A methionine sits on a loop in the middle of this site on a bacterial DUF2958 domain-containing protein, with aromatic side chains on the loops to either side. The binder is a four-helix minibinder of 67 residues. All structures and effects on binding here are computed, not measured, and may be mistaken.

Target sequence: MELITKELERKFSNYPIYSQKSMMLDAKVIVKYFNPMGAGTWLVTEAEQLLDGDWKFFGYMHIFEWEWGYVLLSELQEVKLPFGLGIERDLHLADDVTVRNCILK

Starting binder: DEALEEFLEESLKSEEIRELLESNPEAMRILMEMYEAQIRMYEEWKRSGGGGRSLTEAFFSFYRNYR

A model of the two together, with the target as the first chain:
């Protein structure tokens, strides 16, 4: 599954690293990644492409607890699961959803 | 068990997982084994006081070495 698309690159041109720093939980989620076979949810609010072509994502992330942090596209892509699966991009994420909305049930 | 229900709910957002559960009788067992293995990794990480690694580092190391 493709984790970064041209559409996402265009969106992130408006949401570089630090662009939503003041918003806290009201930051818009641009993309959500998740582990379909275990822990791992990444609510990405900001990103920049690195010189080598990798991507640096900033967001609110859950392994066993929620925390703000960074993750690289390459780190997500290195995850290999049974059945040839990997980290997935949520294809049903609503437009203009906030971090707060994503963590509320 | 609410943690297990949340895990399954999130996994079922994957079309690939849904298809596997329909077509492969071993898929649920393997999914549960993955869930349990992650719990053991988390408990090990806590017991060692992190071992000089963040939970995120332990997480990616676990999946790099899985299988």
């Amino acid at each position: 599954m493709e984790l970064i698309t041209k559409e996402l690159e265009r969106k992130f041109s408006n949401y570089p690293i630090y662009s939503q720093k003041s918003m806290m939980l009201d930051a818009k989620v641009i993309v959500k990644y998740f582990n379909p076979m275990g822990a791992g949810t990444w609510l990405v609010t900001e990103a920049e492409q690195l010189l080598d072509g990798d991507w640096k994502f900033f967001g609110y992330m859950h392994i066993f607890e929620w925390e703000w942090g960074y993750v690289l596209l390459s780190e997500l892509q290195e995850v290999k699961l049974p059945f040839g699966l990997g980290i997935e991009r949520d294809l049903h994420l609503a437009d203009d959803v906030t971090v707060r909305n994503c963590i509320l049930k | 068990d609410e943690a297990l229900e949340e895990f399954l709910e999130e996994s079922l957002k994957s079309e690939e997982i849904r298809e596997l559960l329909e077509s492969n009788p071993e898929a649920m067992r393997i999914l549960m084994e993955m869930y349990e293995a992650q719990i053991r990794m988390y408990e090990e990480w806590k017991r060692s006081g992190g071992g000089g690694r963040s939970l995120t580092e332990a997480f990616f190391s676990f999946y790099r070495n899985y299988r």

That methionine is target Met37, and binder Phe7, Ile17, Leu31 and Met34 gather around it. The binder's fourth helix reaches across to target Trp42. Each variant carries replacements in the binder and is compared with the best design so far, initially the starting design.

F7A+Q38Y+F60W is predicted to be harmful. Ala7 gives up the contacts with target Met37 and Gly38, while Tyr38 trades hydrogen bonds to the target backbone for packing against Ala39, Ile63 and Phe64. Binder Trp60 meets the same residues as the phenylalanine did. The losses around the methionine loop are a plausible cause, though no replacement is tested alone.

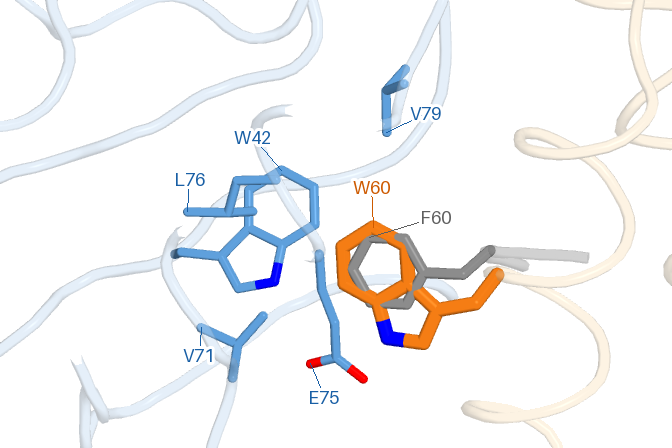
F60W beside target Trp42, Val71 and Leu76, with the old side chain gray, the new one orange and target residues blue. These views use one predicted model apiece and draw its polar contacts as dashes; the discussion ignores those that don't recur across predictions.

E9Q+I30T is expected to leave affinity about the same. Binder position 9 has no lasting contact in either form. In the third helix, Thr30 still rests on target Pro82 and Phe83, suggesting that a smaller branched side chain can do the job of isoleucine. Neither replacement is kept.

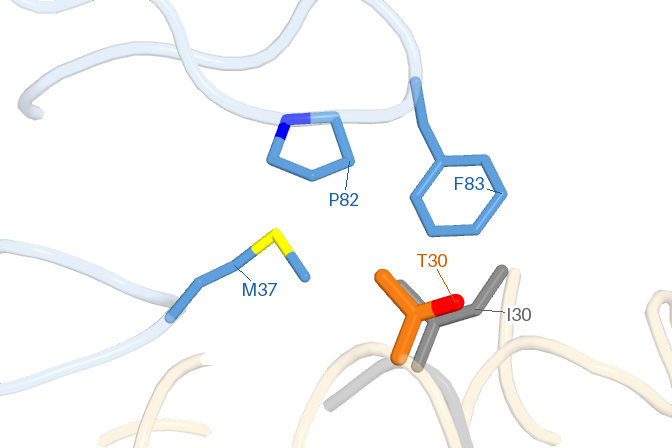
I30T with target Met37, Pro82 and Phe83.

Affinity is expected to fall with Q38V+Y42L. Originally, binder Gln38 hydrogen-bonds to the backbone of target Met37 and Ala39, and binder Tyr42 leans on target Phe64. A valine side chain cannot form those bonds, but the variant cannot be placed reliably on the target, so its contacts are unknown.

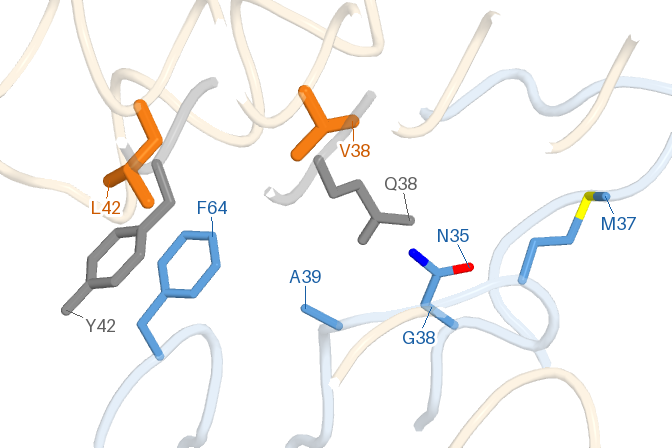
Q38V+Y42L near target Met37, Ala39 and Phe64.

L20A+L55Y is expected to reduce affinity. Binder Ala20 still reaches target Phe83, with less surface to offer. In the fourth helix, Tyr55 only grazes target Ile63, where leucine lay against both Ile63 and Phe64, so the ring may fit poorly. Binder Ser11 also loses its hydrogen bond to target Pro36.

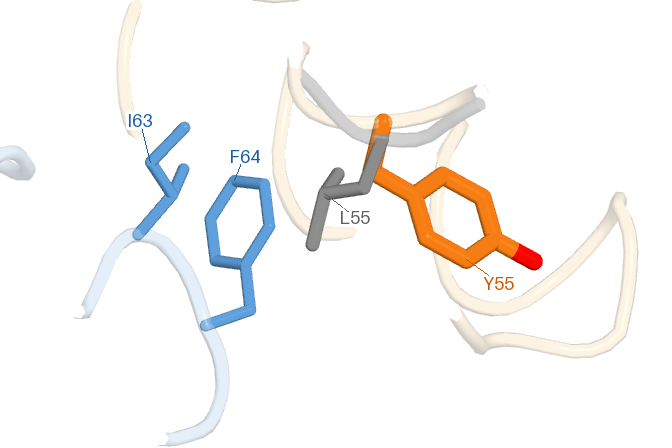
L55Y beside target Ile63 and Phe64.

The pair N24V+L55A is predicted to be harmful. Val24, in a binder loop, makes fuller contact with target Phe83, and binder Ala55 retains target Ile63 and Phe64. Binder Met41 and Trp45 gain contacts too. These changes do not explain the result, although alanine presumably buries less hydrophobic surface than leucine.

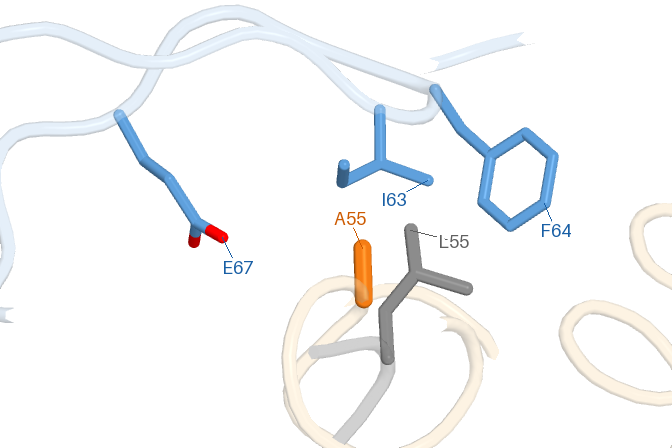
L55A with target Ile63, Phe64 and Glu67.

With S11A+E15P, reduced affinity is expected. Alanine removes the hydroxyl through which binder Ser11 bonds to the backbone of target Pro36. Position 15 stays off the interface, but proline could alter the start of the binder's second helix, and neighbouring Lys13 and Ser14 both lose contact with target Phe34.

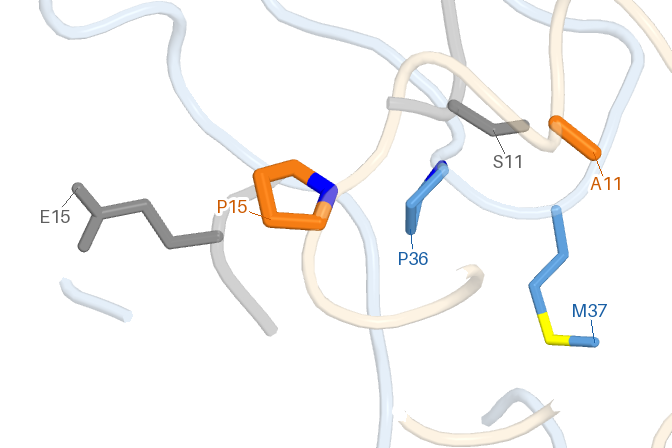
S11A+E15P with target Pro36 and Met37.

F7Y+Q38F+R67H is predicted to be harmful. Binder Tyr7 gains a hydrogen bond to the backbone of target Met37, whereas binder Phe38 exchanges its backbone bonds for packing on target Ala39, Ile63 and Phe64. The binder's terminal residue had little contact to lose. As with Q38Y, a ring may be a poor substitute for a polar group facing exposed backbone.

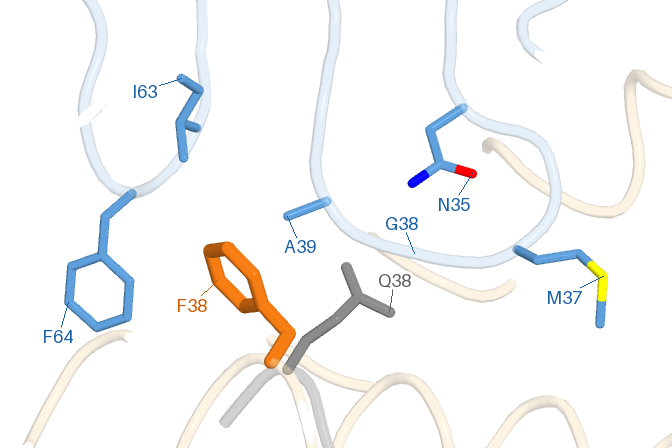
Q38F among target Met37, Ala39, Ile63 and Phe64.

L31M+F60L is predicted to be harmless, with no clear gain, and is not carried forward. Binder Met31 takes over the contact with target Met37. Binder Leu60 touches only target Glu75, where phenylalanine also covered Trp42, Val71, Leu76 and Val79. New contacts with target Phe64 and Glu65 may offset that loss.

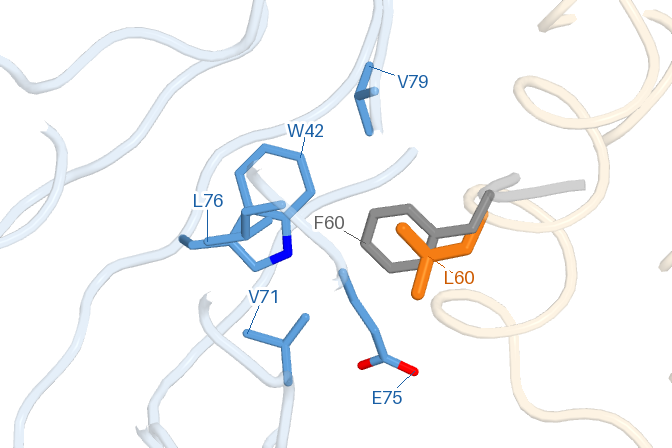
F60L with target Trp42, Val71, Glu75, Leu76 and Val79.

The combination I30E+F59W+F60L is expected to reduce affinity. Binder Trp59 adds packing and a hydrogen bond to the backbone of target Ala39, but binder Leu60 again covers little of its patch. Binder Glu30 loses target Pro82 and puts a charge against target Phe83, which may be costlier than the neutral threonine tried there.

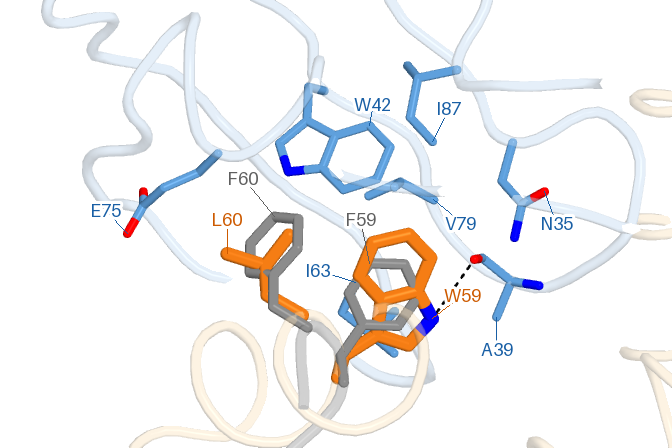
F59W+F60L near target Ala39, Trp42, Ile63 and Glu75.

A harmful effect is predicted for S11A+E15P+G52D. Asp52 lies in a binder loop and, like the glycine, makes no sustained contact with the target. The bond from binder Ser11 to target Pro36 is missing again. This points to the shared pair S11A+E15P, without separating the lost hydroxyl from the added proline.

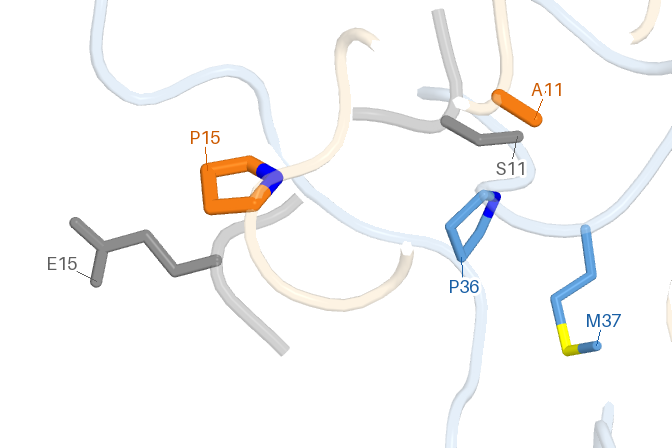
S11A+E15P shown alongside target Pro36 and Met37.

Q38F+F59V is expected to reduce affinity. In the starting design, binder Gln38 bonds to the backbone of target Met37 and Ala39, while binder Phe59, in the fourth helix, lies against target Ala39, Trp42 and Ile63. No reliable bound arrangement emerges for the variant, so its contacts cannot be read. Removing the amide at 38 and the ring at 59 together may leave too little to hold this part of the site.

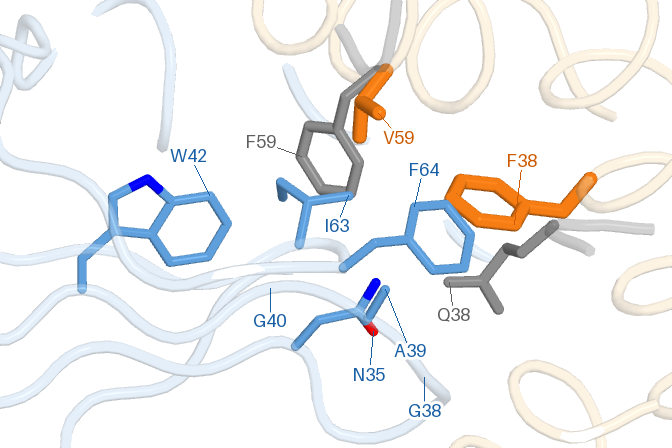
Q38F+F59V near target Ala39, Trp42, Ile63 and Phe64.

Little change in affinity is expected from E16R+M34N. Binder position 16 lies against target Leu85 with either charge, probably through the aliphatic part of the side chain. Binder Asn34 keeps target Met37 but loses Pro82, and the salt bridge from binder Arg64 to target Glu78 disappears. Added packing on target Phe64 and Glu65 may compensate. The starting design stays in place.

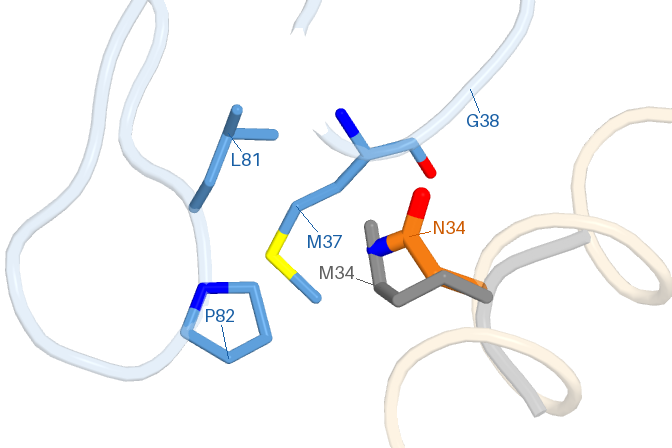
M34N with target Met37, Leu81 and Pro82.

N24V+F60Y+R67F is predicted to be harmful. Binder Val24 and Phe67 settle against target Phe83 and Pro82, respectively. Binder Tyr60 hydrogen-bonds to target Trp42 but lets go of Leu76 and Val79, so accommodating the hydroxyl may draw the ring away from its hydrophobic partners.

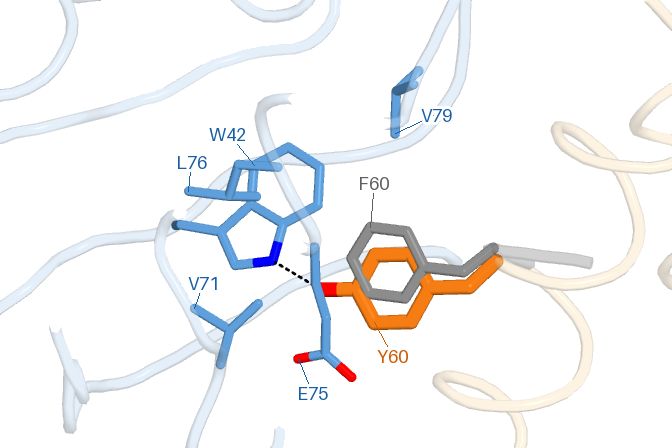
F60Y with target Trp42, Val71, Glu75, Leu76 and Val79.

E10Q+E16R+I17M is expected to enhance affinity and becomes the best design so far. In the first helix, Glu10 formed a salt bridge with target Lys32. Gln10 instead rests on target Phe34 and hydrogen-bonds to Thr41 and the backbone of Asn35, Gly38 and Gly40. An amide can both donate and accept hydrogen bonds, which suits a loop with exposed backbone. Binder Arg16 keeps target Leu85, while binder Met17 retains only target Met37. The new network is the likeliest source of the gain, though it is not isolated.

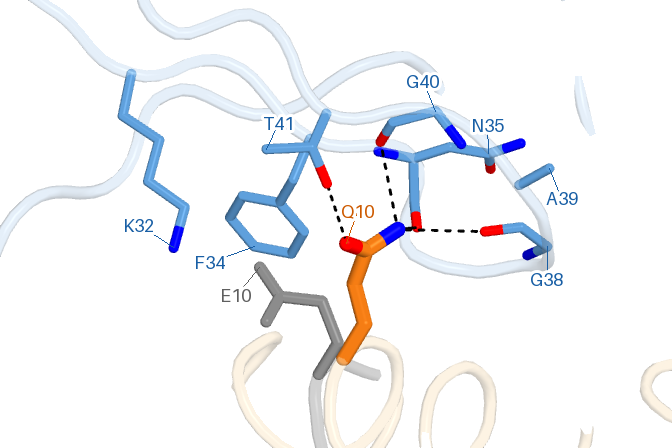
E10Q with target Lys32, Phe34, Asn35, Gly38, Gly40 and Thr41.

F7I+Q38E is predicted to be helpful, and both replacements are carried forward. Binder Ile7 stays on target Gly38 and Ala39 but releases Phe64, which binder Ala3 now touches. Binder Glu38 keeps the backbone bond to target Ala39, adds packing there and loses the bond to Met37. Unlike the earlier replacements at 38, glutamate preserves glutamine's shape and ability to accept a hydrogen bond, but the contacts leave the source of the gain unclear.

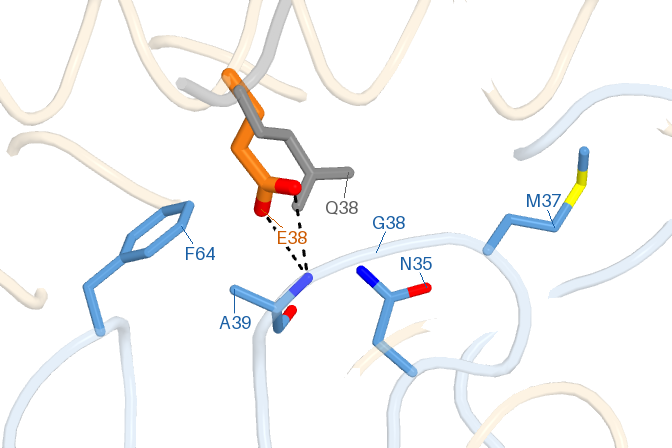
Q38E near target Met37, Gly38, Ala39 and Phe64.

I7F+R16H+F59I is expected to reduce affinity sharply. Binder Ile59 keeps target Ile63 but loses Trp42, and binder His16 lacks the hydrogen bond that arginine now makes to the backbone of target Phe83. Binder Phe7 touches target Met37 and Gly38 but not Ala39. Losing the aromatic contact at 59 is a plausible contributor among several.

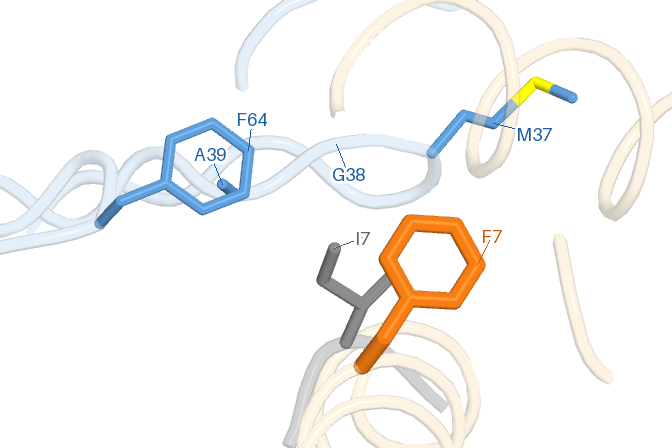
I7F with target Met37, Gly38, Ala39 and Phe64.

K13R+T56R+F59Y is predicted to be harmful. Binder Arg13 and Arg56 form salt bridges with target Asp90 and Glu75, respectively, and binder Tyr59 adds hydrogen bonds to target Asn35 and the Ala39 backbone. However, Arg13 remains near the positive charge of target Lys32, and binder Tyr42 and Leu55 lose target Glu65. Exposed salt bridges often contribute little and may not repay those losses.

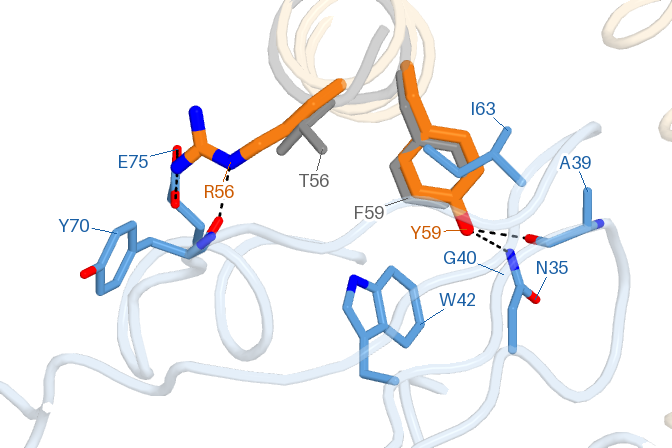
T56R+F59Y near target Asn35, Ala39, Trp42, Tyr70 and Glu75.

Enhanced affinity is expected from I39R+F59Y, making it the best design so far. Binder Tyr59 preserves the ring contacts with target Trp42 and Ile63, and its hydroxyl again bonds to Asn35 and the Ala39 backbone. Binder Arg39 lies against target Phe64 as isoleucine did, joined now by binder Tyr35. Since Tyr59 makes the same contacts in the previous variant, that setback probably involves K13R or T56R, although the gain here cannot be assigned to tyrosine alone.

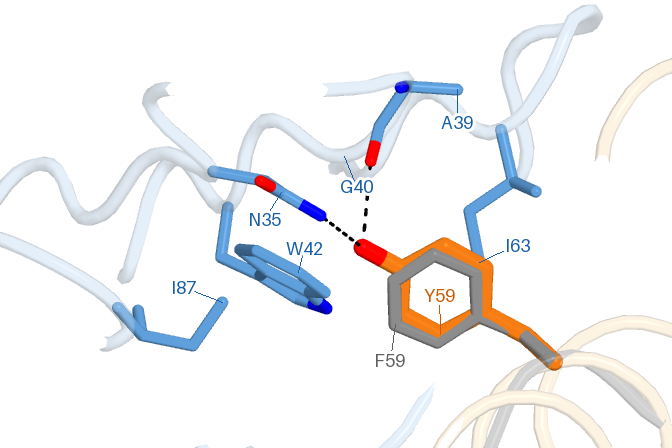
F59Y with target Asn35, Ala39, Trp42 and Ile63.

S11T+F60Y is predicted to be harmful. Binder Thr11 keeps the backbone bond to target Pro36 and adds packing. Binder Tyr60 bonds to target Trp42 but loses Glu75, Leu76 and Val79. Both variants containing F60Y show a retreat from target Leu76 and Val79, making it the likelier cause.

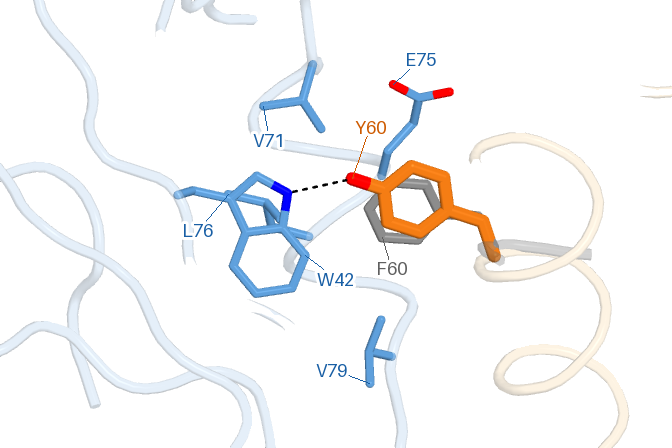
F60Y among target Trp42, Val71, Glu75, Leu76 and Val79.

The best design overall carries F7I+E10Q+E16R+I17M+Q38E+I39R+F59Y. It is predicted to be far better than the start, and its interface is modelled with confidence.

Final binder: DEALEEILEQSLKSERMRELLESNPEAMRILMEMYEAERRMYEEWKRSGGGGRSLTEAYFSFYRNYR

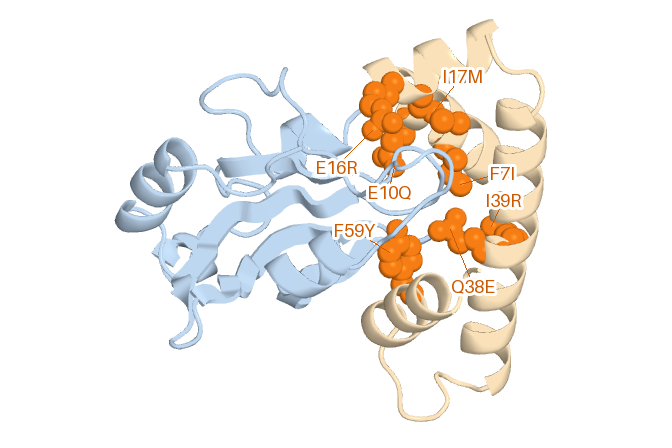
The whole complex, with the target pale blue, the binder pale orange and side chains that differ from the start as orange spheres.

The predictions favor a binder that hydrogen-bonds to the target loop from Asn35 to Gly40 and surrounds it with hydrophobic packing. On the binder, that means glutamine at 10, a hydroxyl at 11, glutamate or glutamine at 38, and tyrosine at 59 and 63. Binder Ile7, Met17 and Leu31 cover the same loop, while Leu55 meets target Ile63 and binder Phe60 spans the patch around target Trp42. Binder positions 30 and 34 appear to tolerate smaller neutral residues, and 60 may tolerate leucine.

Because the replacements come in groups, the cautions are inferences. The predictions disfavor rings or valine at binder position 38, valine or isoleucine at 59, tyrosine at 60, alanine or tyrosine at 55, glutamate at 30, and alanine at 11 together with proline at 15. They favor new polar contacts most when the surrounding packing survives.